Interviewer: A lone histidine sits in a loop of the binding site on our target, a Cupin 2 conserved barrel domain-containing protein from Actinomycetota.

The target sequence is: MADLASLIEIQQESTVSRVVMREDGLRVVLFGFDKDQALSEHTAAMPVTIQVLEGKLRVGGEGREVELVPGGVVYLSARLPHTVYAVEPSKMLLSMFDNRG

The starting nanobody is: QWQLVESGGGLVQAGGSLRLSCTASGRTIGDYNVGWYRQTAGNEREWVAYIIDIGATSYADSVKGRFTISRDNAKNTVYLQMNSLKPEDTAVYYCAATNDEEVPLNVAASYDSWGQGTPVTVSS

Modelled complex:
């Protein structure tokens, strides 16, 4: 996959997603967020990383907040509650590490 | 063909709680993005919440903090826990599913499978 950002388009006033990789132990999902779109507080059963390909995201959890821009990455351990908020139109790469197969 | 069936609606006093269920048959609900929508007479369906196949969730501003969407894959069911209900929450509630990619997750037109709905009435 040479250009992940080109594989998803941001749509107005909405969030879109696309699975770009399904491998044994790994799922990779692209998200396109318009400004102000959000994923509310939730947990994942498995560890994840969040990377920004375009734009600016605010990733929150446990009373802390990190602002991610292209080149930034955040690791979130399994079952850690977190939120994602798009400060501007943004593209996010989510990697999920599934040890169960 | 698969089907979505909502249940758990009813009459409740303001401030009360209900839990709606959306049970799938014929396919695995965890492979789909699932949304809850609600509709009052003469209006278009209003997005309430979604849970995507990987488990991330989002809520409309009008229900954030009061409603919680969740999924139990063993029961092939998505839930909408509705707390602190208001008369404005009165509507027919529908669950909907799609596995289409690159569609807006908070727009009803993105979903191609729908339940028949469960009515919720919140009295003042």
């Amino acid at each position: 996959m040479a250009d992940l950002a080109s594989l998803i388009e941001i749509q107005q006033e909405s969030t879109v997603s696309r699975v770009v990789m399904r491998e044994d132990g790994l799922r990779v999902v692209l998200f396109g967020f318009d400004k102000d779109q959000a994923l509310s507080e939730h947990t994942a059963a498995m560890p994840v990383t969040i990377q920004v390909l375009e734009g600016k995201l605010r990733v929150g959890g446990e009373g802390r907040e990190v602002e991610l821009v292209p080149g930034g990455v955040v690791y979130l351990s399994a079952r850690l509650p977190h939120t994602v908020y798009a400060v501007e139109p943004s593209k996010m790469l989510l990697s999920m590490f599934d040890n169960r197969g | 063909q698969w089907q979505l069936v909502e249940s758990g609606g009813g009459l409740v006093q303001a401030g009360g709680s209900l839990r709606l269920s959306c049970t799938a048959s014929g396919r695995t609900i965890g492979d789909y993005n699932v949304g809850w929508y609600r509709q009052t007479a003469g209006n278009e369906r209003e997005w309430v919440a979604y849970i995507i196949d990987i488990g991330a969730t989002s809520y409309a501003d009008s229900v954030k903090g009061r409603f919680t969407i969740s999924r139990d894959n063993a029961k092939n069911t998505v839930y909408l826990q509705m707390n602190s209900l208001k008369p404005e929450d009165t509507a027919v509630y529908y669950c909907a599913a799609t596995n289409d990619e690159e569609v807006p997750l908070n727009v009803a037109a993105s979903y191609d499978s729908w339940g028949q709905g469960t009515p919720v009435t919140v009295s003042s």

How do they meet?

Designer: With each chain numbered sequentially, not by an antibody scheme, that histidine is H42. The binder's CDR2 loop lies against it and the target's hydrophobic V29, F31, L39 and M96, while CDR3 follows the target from Q11 to V19. Every structure here, and every gain, loss or lack of change, is estimated by computation rather than measured.

Interviewer: Each trial is compared with the best design so far, the template. What do T57F and S58Q do in the binder's CDR2?

Designer: Together they are predicted to be deleterious. In the template, T57 makes a backbone-to-backbone hydrogen bond with target S40, and S58 bonds to the backbone of target A38. The variant cannot be placed reliably. Larger side chains may crowd this stretch, but neither mutation can be singled out.

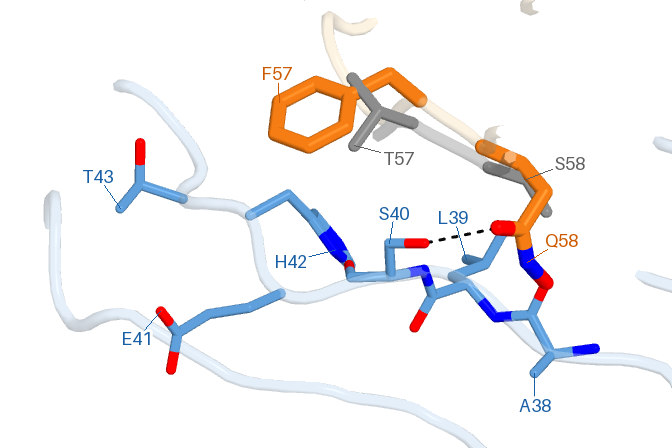
T57F and S58Q beside target residues A38 to T43, with old side chains in gray, new ones in orange and the target's residues in blue. Dashes in these pictures mark polar contacts in a single prediction; only those that persist from model to model count as bonds in the text.

Interviewer: And S58L with E102W?

Designer: That variant is expected to be a weaker binder, and its position is uncertain. Leucine lacks the serine hydroxyl that can bond to target A38. In CDR3, tryptophan removes the charge behind E102's salt bridge with target R18. Either loss could matter, as could the added bulk.

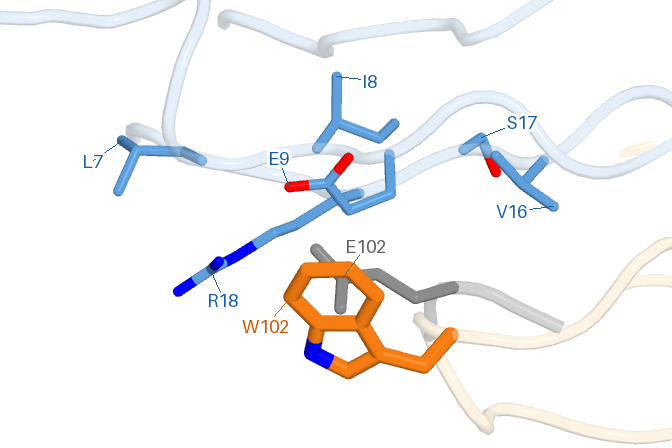
E102W laid onto the template's pose, near target L7 to E9 and V16 to R18.

Interviewer: What about S58G alone?

Designer: It is predicted to be neutral. Glycine gives up the hydrogen bond to target A38 and only grazes A38 and S40, while binder N106 gains a bond to target Q37. The serine's bond therefore seems dispensable, or easily offset. The template keeps S58.

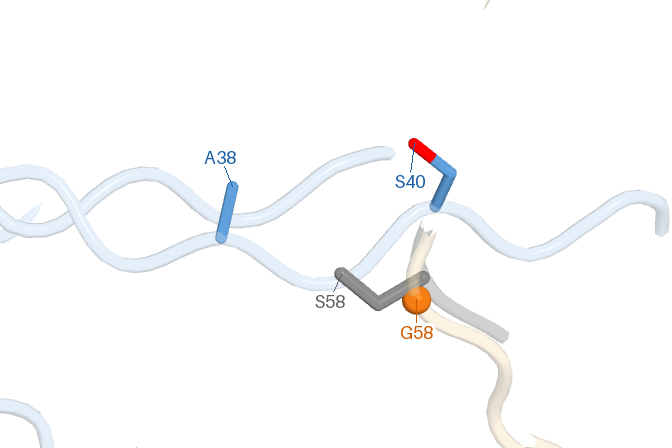
S58G with target A38 and S40.

Interviewer: How does A56N fare?

Designer: It gives a predicted loss. The binder's A56 rests its methyl group against target L39 and H42, and with asparagine there is no dependable arrangement of the complex. A polar amide probably fits poorly there, shedding water without finding a good partner.

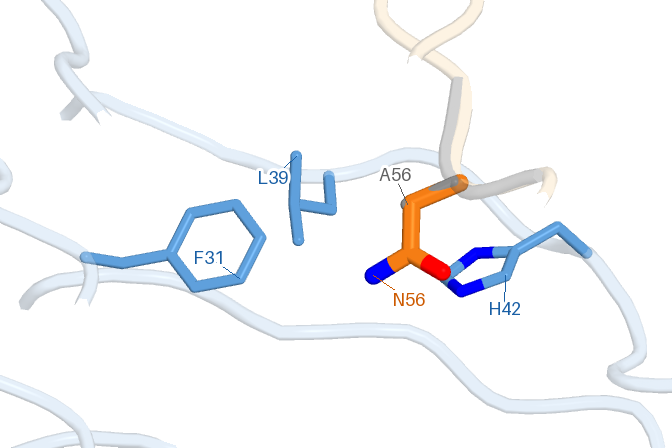
A56N laid onto the template's pose, with target F31, L39 and H42.

Interviewer: Suppose T57I comes with N106K.

Designer: The result is a poorer predicted binder. In the template, T57 pairs with the backbone of target S40, while N106 in CDR3 bonds to the backbone of target E13 and lies against S14. The new contacts are unclear, and this trial alone cannot divide the blame.

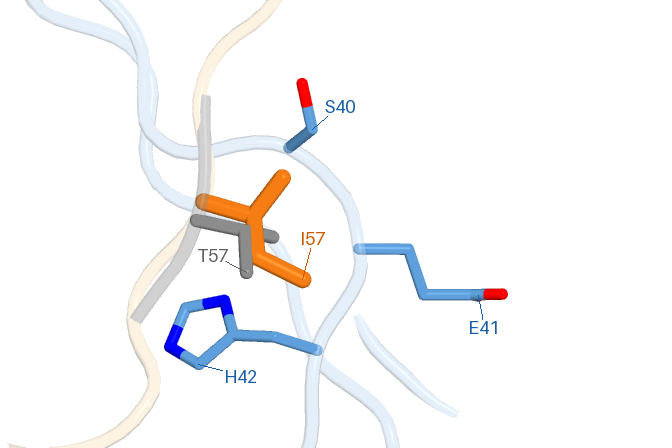
T57I beside target S40, E41 and H42.

Interviewer: And A56N with N106R?

Designer: The modelled interface deteriorates, leaving no trustworthy placement. The mutations replace the methyl against target L39 and H42 and the short amide beside target E13 and S14. Since A56N is already a predicted loss alone, this says little about the arginine.

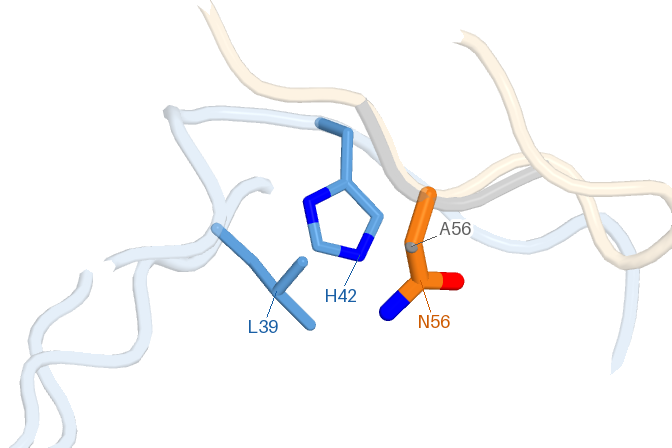
A56N superimposed on the template's pose, next to target L39 and H42.

Interviewer: What does T57I do by itself?

Designer: It brings a large predicted gain and becomes the template. Isoleucine keeps the backbone bond with target S40 and adds packing against H42. It is branched like threonine, a shape suited to an extended backbone, and its extra nonpolar surface plausibly covers the histidine ring better. Elsewhere, binder E102 trades packing on target R18 for packing on I8 and V16 and a bond to the E9 backbone. The result also points to N106K as the problem in the earlier pair.

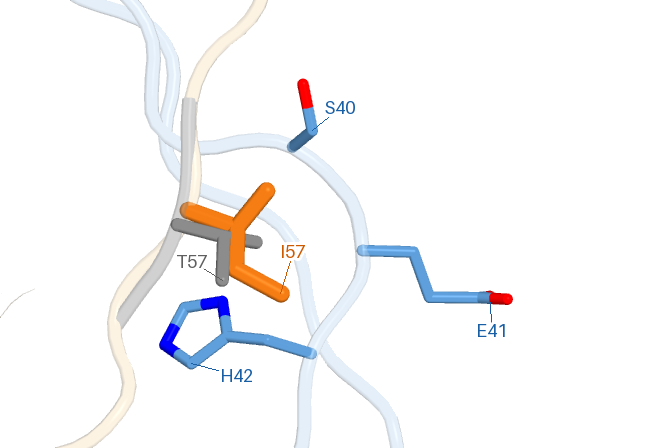
T57I with the target loop residues S40, E41 and H42.

Interviewer: With I57 in place, what about A56P?

Designer: That is predicted to be deleterious. Proline touches target L39 and H42 just as alanine does, and the distant binder E102 loses its packing on target V16. The local contacts do not explain the result.

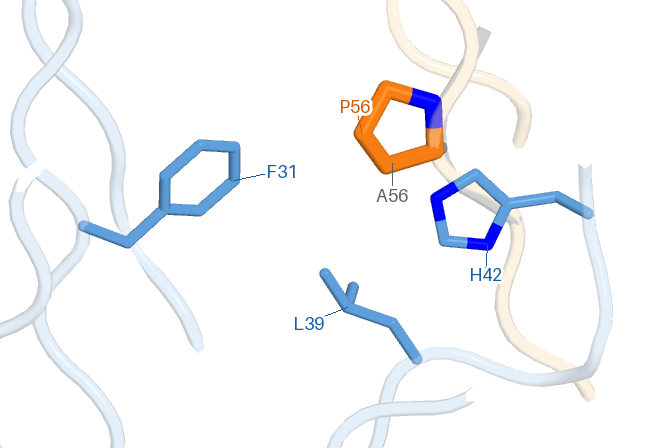
A56P among target F31, L39 and H42.

Interviewer: What happens next door, with G55S?

Designer: The variant is expected to be a much weaker binder. G55 only brushes target H42 and T43, yet serine leaves the complex without a reliable model. Glycine may permit a CDR2 backbone turn that other residues resist, or there may be no room for a side chain.

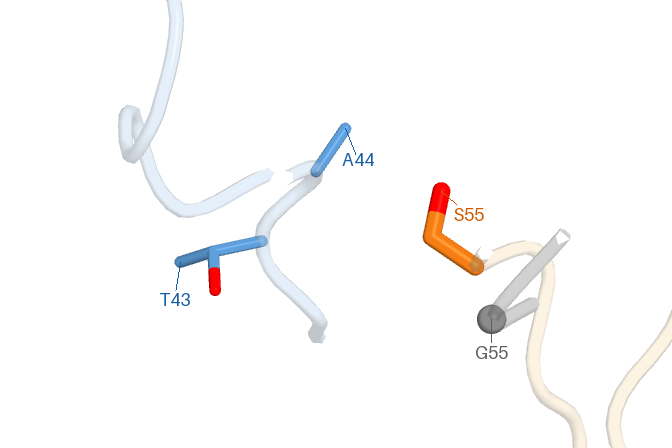
G55S near target T43 and A44.

Interviewer: How about I52L together with S58Y?

Designer: They cause a large predicted loss. In the template, I52 lies against target F31 and S58 bonds to target A38, but the variant's contacts are uncertain. Leucine moves the branch point and tyrosine adds a big ring, so either could spoil the fit.

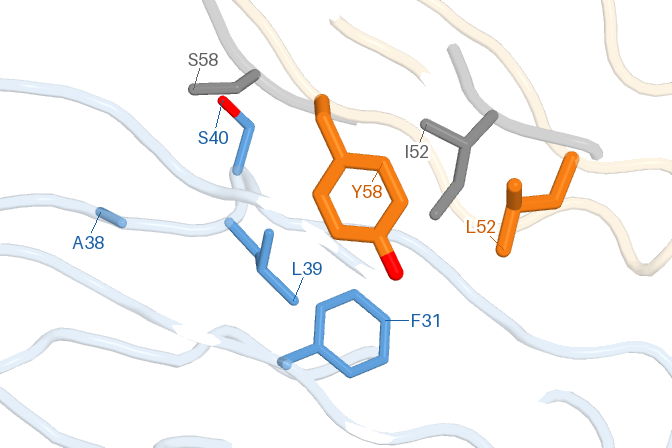
I52L and S58Y with target F31, A38, L39 and S40.

Interviewer: In CDR3, what does L105H do?

Designer: The modelled interface improves, and H105 joins the template. Histidine retains leucine's backbone bond and packing with target T15, adds packing on V16, and hydrogen-bonds to both the backbone and side chain of S17. A compact ring with polar nitrogens seems well suited to this partly polar strand.

Its neighbours adjust too. Binder E102 returns to packing on target R18 and leaves I8 and E9, binder P104 settles against target S14, and binder N106 bonds to the backbone of target T15. Binder E101 loses its bond to target V19.

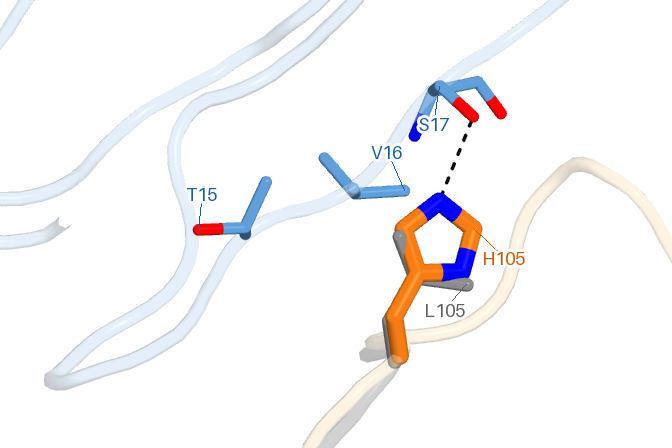
L105H alongside target T15, V16 and S17.

Interviewer: And A56P on this template?

Designer: Here it is predicted to be neutral, so alanine stays. Proline again sits against target L39 and H42, while binder E101 regains its bond to the backbone of target V19. Proline's effect apparently depends on the rest of the design, though neither background favors it.

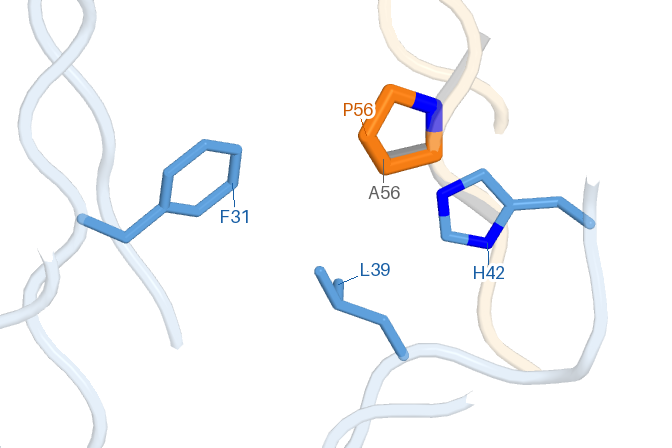
A56P beside target F31, L39 and H42.

Interviewer: What comes of I54Q?

Designer: A far poorer predicted binder, with no convincing placement. The binder's I54 nestles against target V29, F31 and M96, a hydrophobic patch on the strands. Glutamine would put an amide against side chains that offer little hydrogen bonding, which is the likely cost.

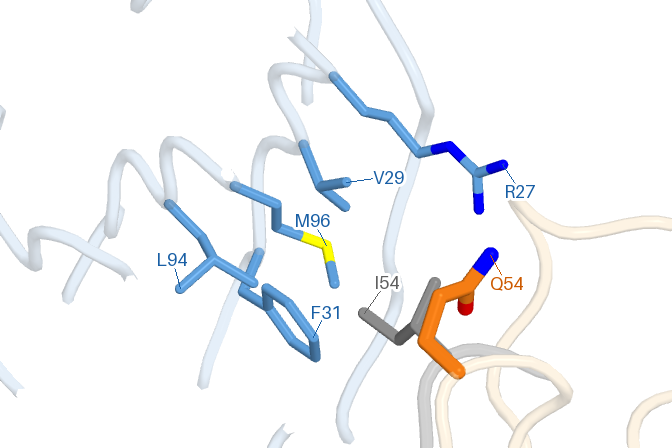
I54Q laid onto the template's pose, with target R27, V29, F31, L94 and M96.

Interviewer: What if the binder takes H105Y?

Designer: The modelled interface deteriorates sharply. Tyrosine keeps the backbone bond with target T15, the packing on V16 and a bond to S17. It also leans on S17, but loses the T15 packing and the bond to the S17 backbone. Binder E102 gives up its salt bridge and packing with target R18 for contacts with I8 and E9, leaving binder E101 to lie against R18, and binder P104 loses target Q11. The longer side chain may push CDR3 out of position.

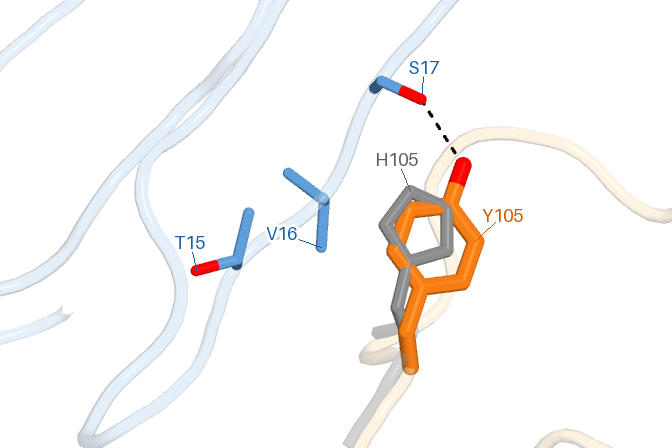
H105Y with target T15, V16 and S17.

Interviewer: Back in CDR2, how does I57V compare?

Designer: Predicted binding is essentially unchanged, and the template keeps I57. Valine preserves the backbone bond with target S40 and rests on S40 instead of H42. Since valine is close to threonine in size, the advantage over threonine may come more from being nonpolar than from reaching the histidine.

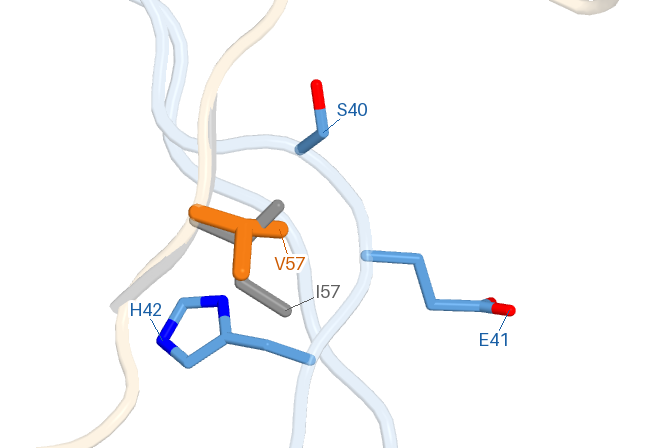
I57V next to target S40, E41 and H42.

Interviewer: And P104N with V107R?

Designer: The pair is predicted to be beneficial, and both are carried forward. Where P104 lies against target Q11 and S14, asparagine hydrogen-bonds to both and packs against V16. V107 hardly reaches target S14, whereas arginine bonds to the backbone of target Q12.

Binder E101 and V103 gain backbone pairing with target V19 and S17 respectively, and binder D53 forms a salt bridge with target R27. In exchange, binder H105 loses its bond to the target's S17 backbone, and binder N106 its bonds to target E13 and Q37. Removing proline may let CDR3 follow the strand more closely, but neither mutation is isolated.

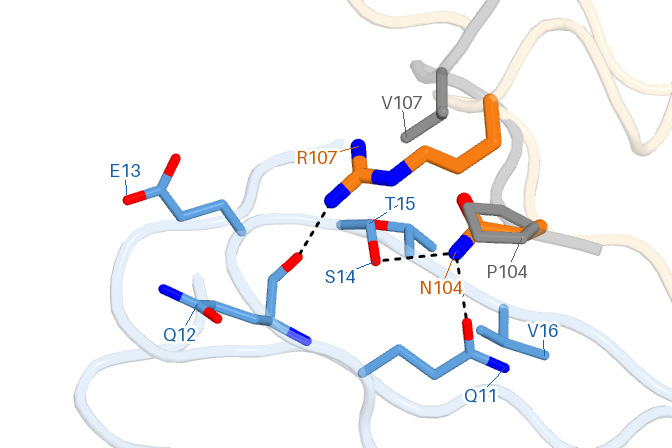
P104N and V107R along target residues Q11 to V16.

Interviewer: Which design ranks highest overall?

Designer: The one carrying T57I, P104N, L105H and V107R. It is expected to be a much stronger binder than the start, and its interface is modelled with confidence.

Its sequence is: QWQLVESGGGLVQAGGSLRLSCTASGRTIGDYNVGWYRQTAGNEREWVAYIIDIGAISYADSVKGRFTISRDNAKNTVYLQMNSLKPEDTAVYYCAATNDEEVNHNRAASYDSWGQGTPVTVSS

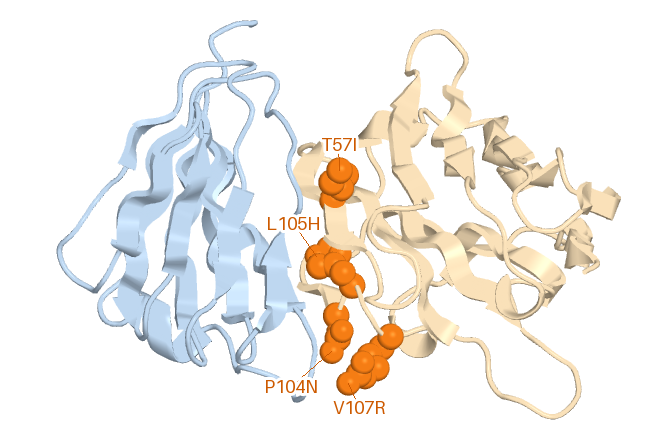
The whole final complex, with the target in pale blue, the binder in pale orange and side chains that differ from the start as orange spheres.

Interviewer: So what does this target want from a binder?

Designer: In CDR2, the predictions favor closely fitting nonpolar side chains: I52 and I54 on the patch around target F31, a small A56 against target L39 and H42, and isoleucine or valine at 57, whose backbone pairs with target S40. They also favor glycine at binder position 55 and serine or glycine at 58.

In CDR3, they favor backbone pairing with target T15, S17 and V19, supported by polar side chains. Histidine at binder position 105 ranks above leucine and tyrosine, and N104 and R107 together bond to the target's Q11 to S14 loop, with binder N106 alongside. The binder's acidic E101 and E102 face target R22 and R18.

The predictions argue against polar amides at binder positions 54 and 56, serine at 55, tyrosine at 105 and probably lysine at 106. Larger residues at 58 and aromatic ones at 57 or 102 are also suspect, although that evidence comes only from paired mutations.